# Fitting a minibinder to a LytTR family regulator

How can a small protein cover a nonpolar patch while also satisfying the charged side chains and exposed strand edge beside it? That is the problem posed by this site on a LytTR family transcriptional regulator from Bacillota.

Target sequence: MQVKIMEDDTIEETIITIRCRKKDEKIKTLVSILQMQDHKLIGRYRGEDYMVSLDDIFYIETIDKQVYLYTQTTIYTSDLRLYEIEERCIEYDFLRASKSTIINFQKIQSLRPDLDGRIQVTMKNDKKLFVSRQYAPILKKRLGVLK

Starting 94-residue minibinder: NVSEEEIENLKGNFPLNVEDPETGELTDFYVFMSEEKYGGNLYFFATPEDPEKVDEEDYEYYVVKATPDMTEAQIAEEIRRVAQRVMAARRAAQ

Modelled complex:
């Protein structure tokens, strides 16, 4: 494997370019390691792969076995399963809200307990989500403020 | 990084009496701090509803993030800013 490093003081973020004959399991593993170190996930949009910053993600949802990454402007698809994302994410700021949803705690505007044992979550982009009855007690315990 | 002493000083000022910049009206905001840090951040939860007088399902906690580089004064100011946005939103809903 050959590595070339080129300094360019005109760019804002470091660019990693992988030139390979085939995107095989070795390359996928390397990309996964890079994602963990840079706090990013690969998301697909209109057939192209993007490095999506965890800081840009509001929530992650599985619909019909397809994982979606929701940002302010774009919904990306992911080839990762929800549990793989949960393992890779900074666990301090991403919380499982249900069997099908992970929420970025940094993107929460407000929390409202519901009579049915769920917690209504208003995101900073005004989207409303729920923490399910199964997961609400876990969240309440971690926060120490919701009963 | 906010020290334990600075956190105690901040908590001693709760509830915060916040002035609506448009009307001059004063509202007490009840503020709670997260048990632990999440992603290196400390979180505060603010509500204008007195938790001892209002049932859990009848009020909402507004989330305020305190990053590791914020001072006690910056945290208090951020909480006040969130409170003022809540008051403005409640005015618009009337």
């Amino acid at each position: 494997m050959q590595v070339k490093i080129m300094e360019d003081d005109t760019i804002e973020e470091t660019i990693i370019t992988i030139r390979c004959r085939k995107k095989d399991e070795k390359i996928k593993t390397l990309v996964s390691i890079l994602q963990m170190q840079d706090h990013k996930l690969i998301g697909r949009y209109r057939g192209e792969d993007y490095m999506v910053s965890l800081d840009d993600i509001f929530y992650i949802e599985t619909i019909d076995k397809q994982v979606y990454l929701y940002t302010q402007t774009t919904i990306y698809t992911s080839d990762l399963r929800l549990y793989e994302i949960e393992e890779r994410c900074i666990e301090y700021d991403f919380l499982r809200a249900s069997k099908s949803t992970i929420i970025n705690f940094q993107k929460i505007q407000s929390l409202r307990p519901d009579l049915d044992g769920r917690i209504q979550v208003t995101m900073k982009n005004d989207k409303k989500l729920f923490v399910s009855r199964q997961y609400a007690p876990i969240l309440k315990k971690r926060l120490g403020v919701l009963k | 990084n906010v020290s334990e002493e600075e956190i105690e000083n901040l908590k001693g000022n709760f509830p915060l009496n916040v002035e609506d910049p448009e009307t001059g009206e004063l509202t007490d905001f009840y503020v709670f701090m997260s048990e632990e840090k999440y992603g290196g951040n400390l979180y505060f939860f603010a509500t204008p509803e007195d938790p001892e007088k209002v049932d859990e399902e009848d009020y909402e906690y507004y989330v305020v993030k305190a990053t590791p580089d914020m001072t006690e004064a910056q945290i208090a100011e951020e909480i006040r800013r969130v409170a003022q946005r809540v008051m403005a939103a409640r005015r618009a809903a009337q």

All structures and outcomes here come from computer prediction, with nothing measured in an assay. Each candidate is made from, and compared with, the best design so far. Replacements are always in the binder and carry forward only where stated.

## The loops and the paired strands

What follows from G39E+D58E? The backbone of G39 hydrogen-bonds to target D93, while D58 grazes target R112.

Prediction: Predicted binding is reduced, and the candidate has no reliable placement. Glutamate may be repelled by target D93 or restrict the loop, though neither replacement is tested alone.

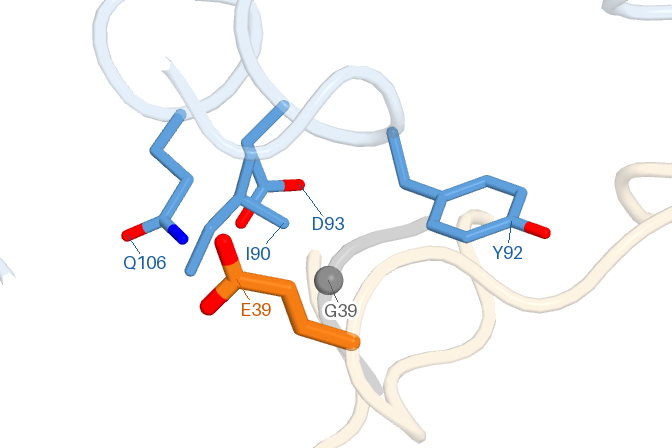
G39E near target Y92, D93 and Q106, with the old side chain gray, the new one orange and target residues blue. Only one of the repeated predictions is pictured each time, with dashes for its possible hydrogen bonds; only those that persist from model to model count as bonds in the text.

Binder Y43 rests on target F105, and E60 forms a hydrogen bond with target S110 and a salt bridge with R112. How does Y43F+E60Q fare?

Prediction: It is a poorer predicted binder, with uncertain contacts. Losing either the glutamate's charge or the tyrosine's hydroxyl could be responsible.

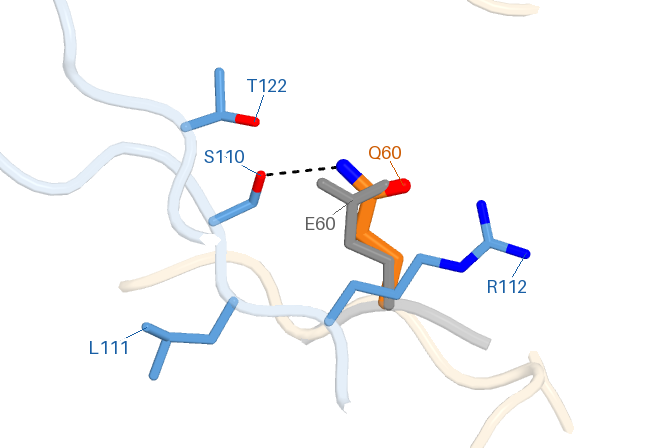
E60Q beside target S110 and R112.

What about Y59M+Y62S, given that Y59 skims target R112 and P113 while Y62 lies against target S110?

Prediction: Predicted binding is essentially unchanged. Both new side chains only brush the target, suggesting that neither ring is essential.

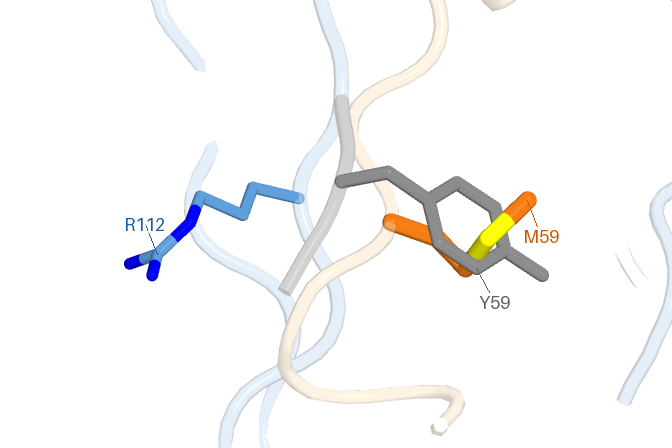
Y59M near target R112.

Y59W+E60S alters the same peripheral tyrosine and the glutamate that engages target S110 and R112. Where does it rank?

Prediction: It comes out behind in the prediction, without a dependable pose. Serine cannot make the salt bridge, a plausible cost, although tryptophan's bulk may also matter.

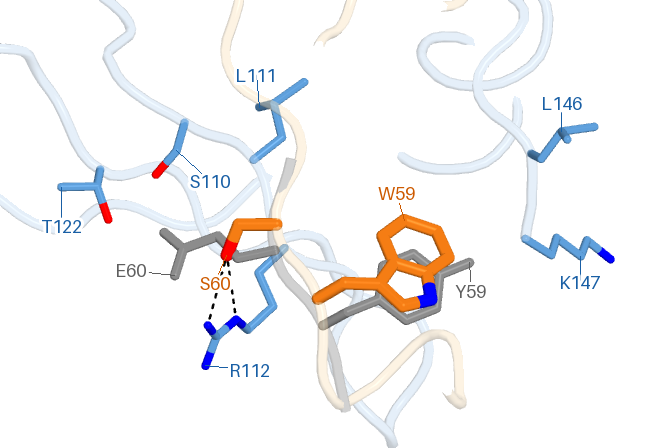
Y59W+E60S with target S110, R112, L146 and K147.

## Around the nonpolar patch

Binder E35 touches target G144. Y61 covers target V145 and L146, and its backbone pairs with target L111. What does E35K+Y61R do?

Prediction: Predicted binding is greatly reduced, and the arrangement of the complex is unclear. The likelier cause is putting charged arginine where a ring covers nonpolar side chains.

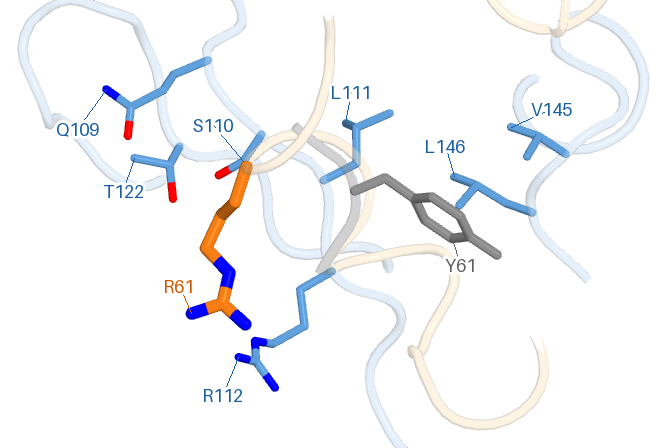
Y61R laid onto the earlier design's pose, with target L111, V145 and L146.

How does Y38N+F45Y compare? Y38 hydrogen-bonds to the backbone of target R142 and touches L143, while F45 sits against target F105, L143 and V145.

Prediction: This candidate is a poorer predicted binder and cannot be positioned with confidence. A hydroxyl may be costly in the nonpolar patch, and asparagine offers less packing surface than tyrosine.

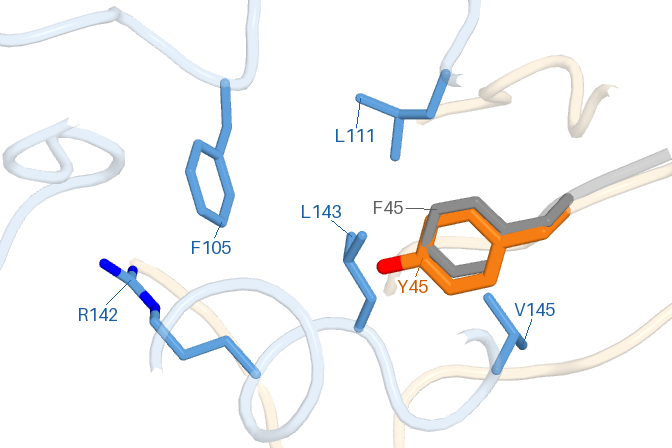
F45Y among target F105, L143 and V145.

On the binder's fourth strand, K65 touches and hydrogen-bonds to target Q106. What is the effect of K65R?

Prediction: Predicted binding is improved, and K65R carries forward. Arginine still lies against Q106 but lacks the hydrogen bond, so the contacts do not explain the gain.

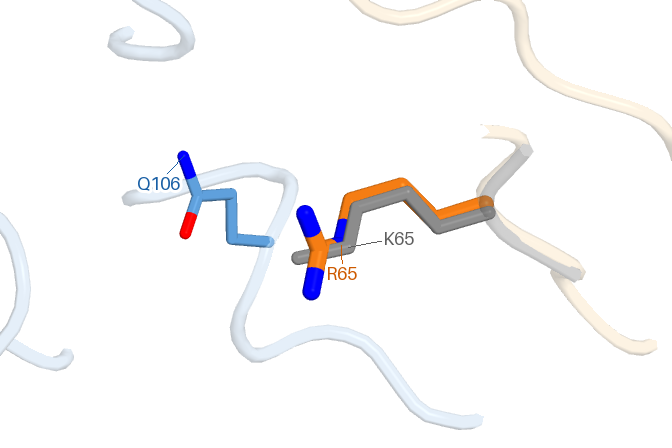
K65R beside target Q106.

What happens with S34E+F45Q, where S34 grazes target L143 and F45 presses on target F105 and L143?

Prediction: It falls far behind in the prediction, leaving no trustworthy pose. Both replacements bring strongly polar groups toward nonpolar surface, probably without repaying the cost of shedding water.

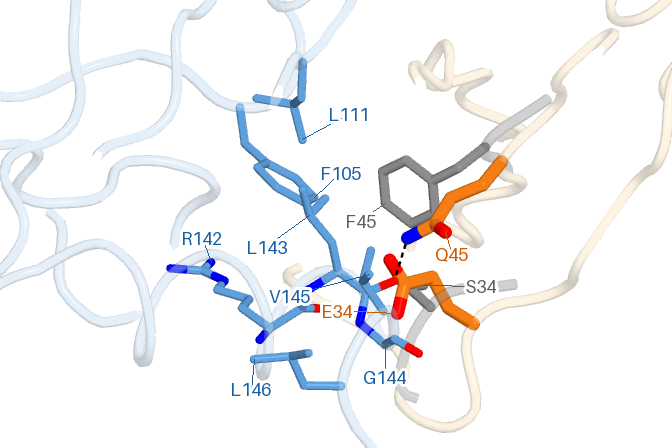
S34E+F45Q with target F105, L143 and V145.

## The fourth strand and its neighbours

Binder V63 contacts target Q109 and L111, pairing backbones with Q109. How does V63N fare?

Prediction: It comes out about level in the prediction. Asparagine keeps the pairing and hydrogen-bonds to the backbone of target F105 and I108, perhaps offsetting packing lost here and elsewhere.

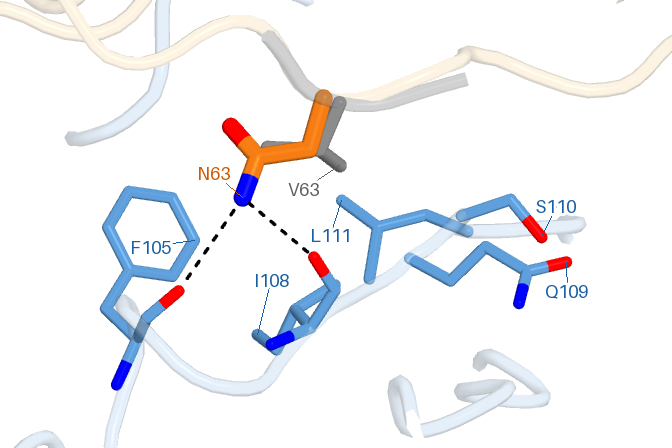
V63N with target F105, I108 and Q109.

With E35 against target G144 and Y62 against target S110, what does E35K+Y62W bring?

Prediction: The candidate is a better predicted binder, and both replacements stay. K35 still meets G144, W62 spans target Q109 and S110, and binder V63 gains contact with target I108. The larger ring may help, though its effect is not isolated. Tolerance of K35 here also points to Y61R as the earlier liability.

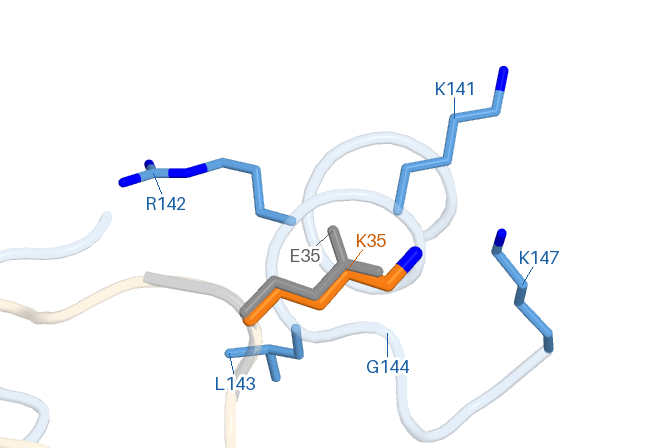
E35K near target R142, L143 and G144.

Binder E56 now touches target P113 and hydrogen-bonds to the K147 backbone, while E60 hydrogen-bonds to target S110 and leans on R112. Where does E56D+E60F land?

Prediction: Predicted binding is sharply reduced. The shorter D56 scarcely reaches its partners, and F60 touches R112 but loses S110. The missing hydrogen bonds probably contribute.

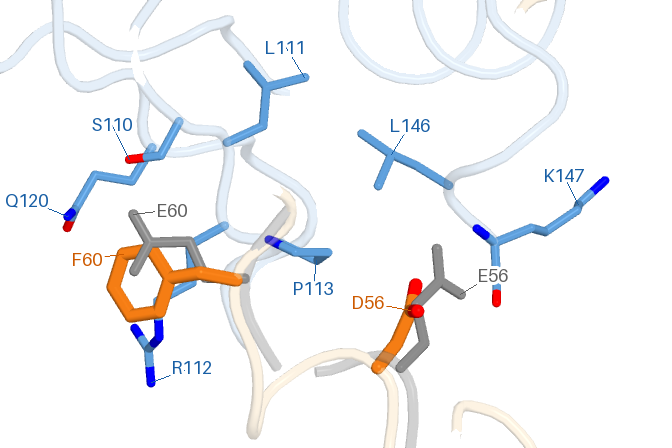
E56D+E60F with target S110, R112, P113 and K147.

## The rim of the site

What results from Y38I+Y59M? Y38 contacts target D93, F105 and L143 and hydrogen-bonds to the R142 backbone. Y59 lightly touches target R112 and P113.

Prediction: The pair comes out ahead in the prediction and is kept. I38 nestles against target D93, L95 and F105, while M59 stays peripheral. Binder E36 now pairs backbones with target R142, and binder R65 forms a salt bridge with D93. Since Y59M appeared in a neutral candidate, a loop adjustment around isoleucine seems the likelier explanation.

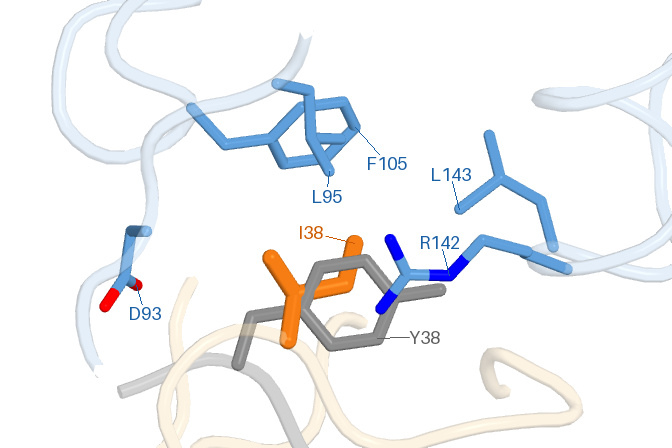
Y38I among target D93, L95 and F105.

Binder E8, in the first helix, has no lasting target contact, and E56 rests on target P113. What does E8D+E56L do?

Prediction: Predicted binding is about the same. D8 stays off the interface, L56 only grazes P113, and the R65 salt bridge disappears. An acid at binder position 56 appears dispensable.

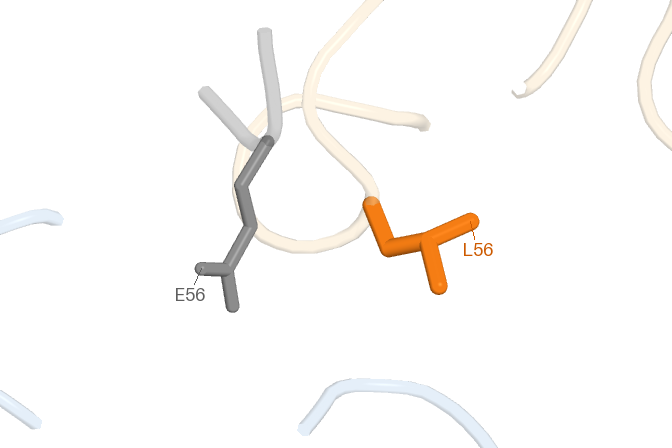
E56L, with the old binder laid onto the new pose.

How does G39Y+R65Y compare? G39 skims target E91, Y92 and D93, while R65 bridges to D93 and touches target Q106.

Prediction: It is a much poorer predicted binder. Y39 lies against E91 and Y92, and Y65 keeps Q106 but cannot form the salt bridge. Binder E36 and I38 lose packing with target R142 and L95, respectively. Because the bridge can vanish without penalty, disturbing the glycine loop may matter more.

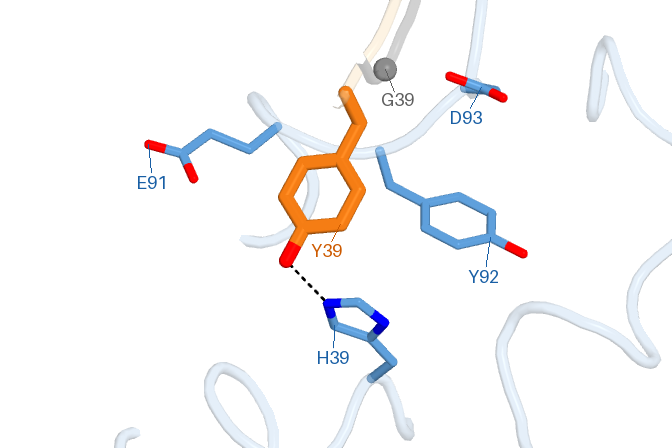
G39Y beside target E91, Y92 and D93.

## The face of the binder's sheet

On the third strand, F45 contacts target F105, L111, L143 and V145. What is the effect of F45M?

Prediction: Predicted binding is roughly unchanged. Methionine retains only L143 and V145, while binder K35 gains a backbone hydrogen bond to target R142. Nonpolar character seems to matter more than the ring.

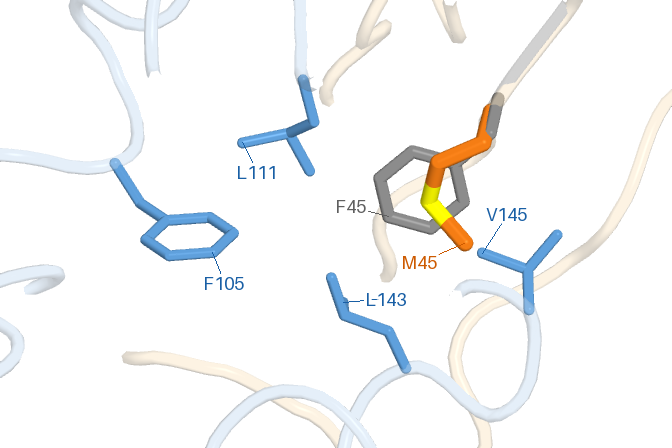
F45M with target F105, L111, L143 and V145.

What about M33P+F45L, replacing that same phenylalanine along with M33, a second-strand residue that brushes target L143?

Prediction: It comes out ahead in the prediction, and both replacements are kept. P33 remains marginal to the interface, L45 meets target L143 and V145, and binder K35 pairs backbones with target R142. These contacts resemble those with F45M and leave the gain unexplained. Leucine's shape or proline's rigidity might contribute.

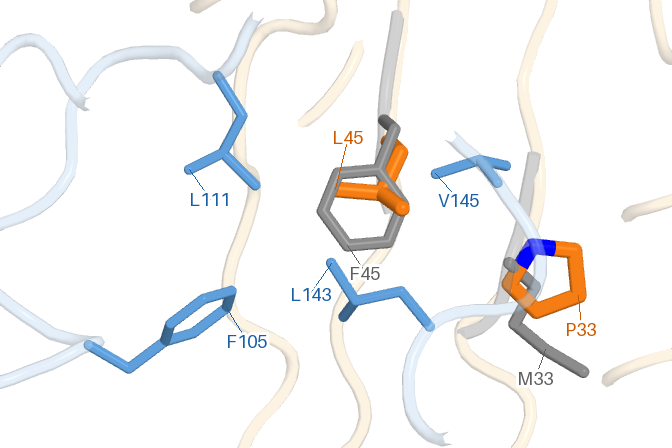
M33P+F45L with target F105, L111, L143 and V145.

## The whole interface

The best design overall carries M33P+E35K+Y38I+F45L+Y59M+Y62W+K65R and is a far better predicted binder than the start.

Final sequence: NVSEEEIENLKGNFPLNVEDPETGELTDFYVFPSKEKIGGNLYFLATPEDPEKVDEEDMEYWVVRATPDMTEAQIAEEIRRVAQRVMAARRAAQ

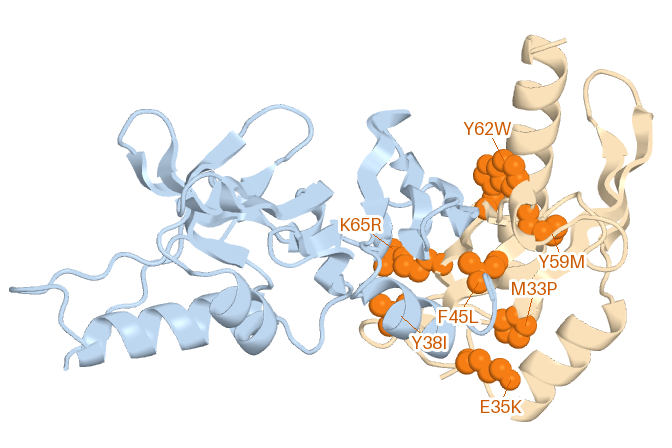
The final complex, with the target pale blue, the binder pale orange and side chains that differ from the start as orange spheres.

The predictions favor a binder strand whose backbone, at positions 61 and 63, pairs with target L111 and Q109. Around it they favor E60 for its hydrogen bond to target S110 and proximity to R112, Y61 over target V145 and L146, and arginine at 65 beside target Q106. Position 63 accepts valine or asparagine.

Against the nonpolar patch, position 45 suits leucine, phenylalanine or methionine. I38 and W62 also belong to favored candidates, though neither is tested alone, and the backbone at binder positions 35 and 36 holds target R142.

Judging from paired replacements, the changes to avoid are polar groups at 45, arginine at 61, bulk or charge in place of G39, and loss of the glutamate at 60.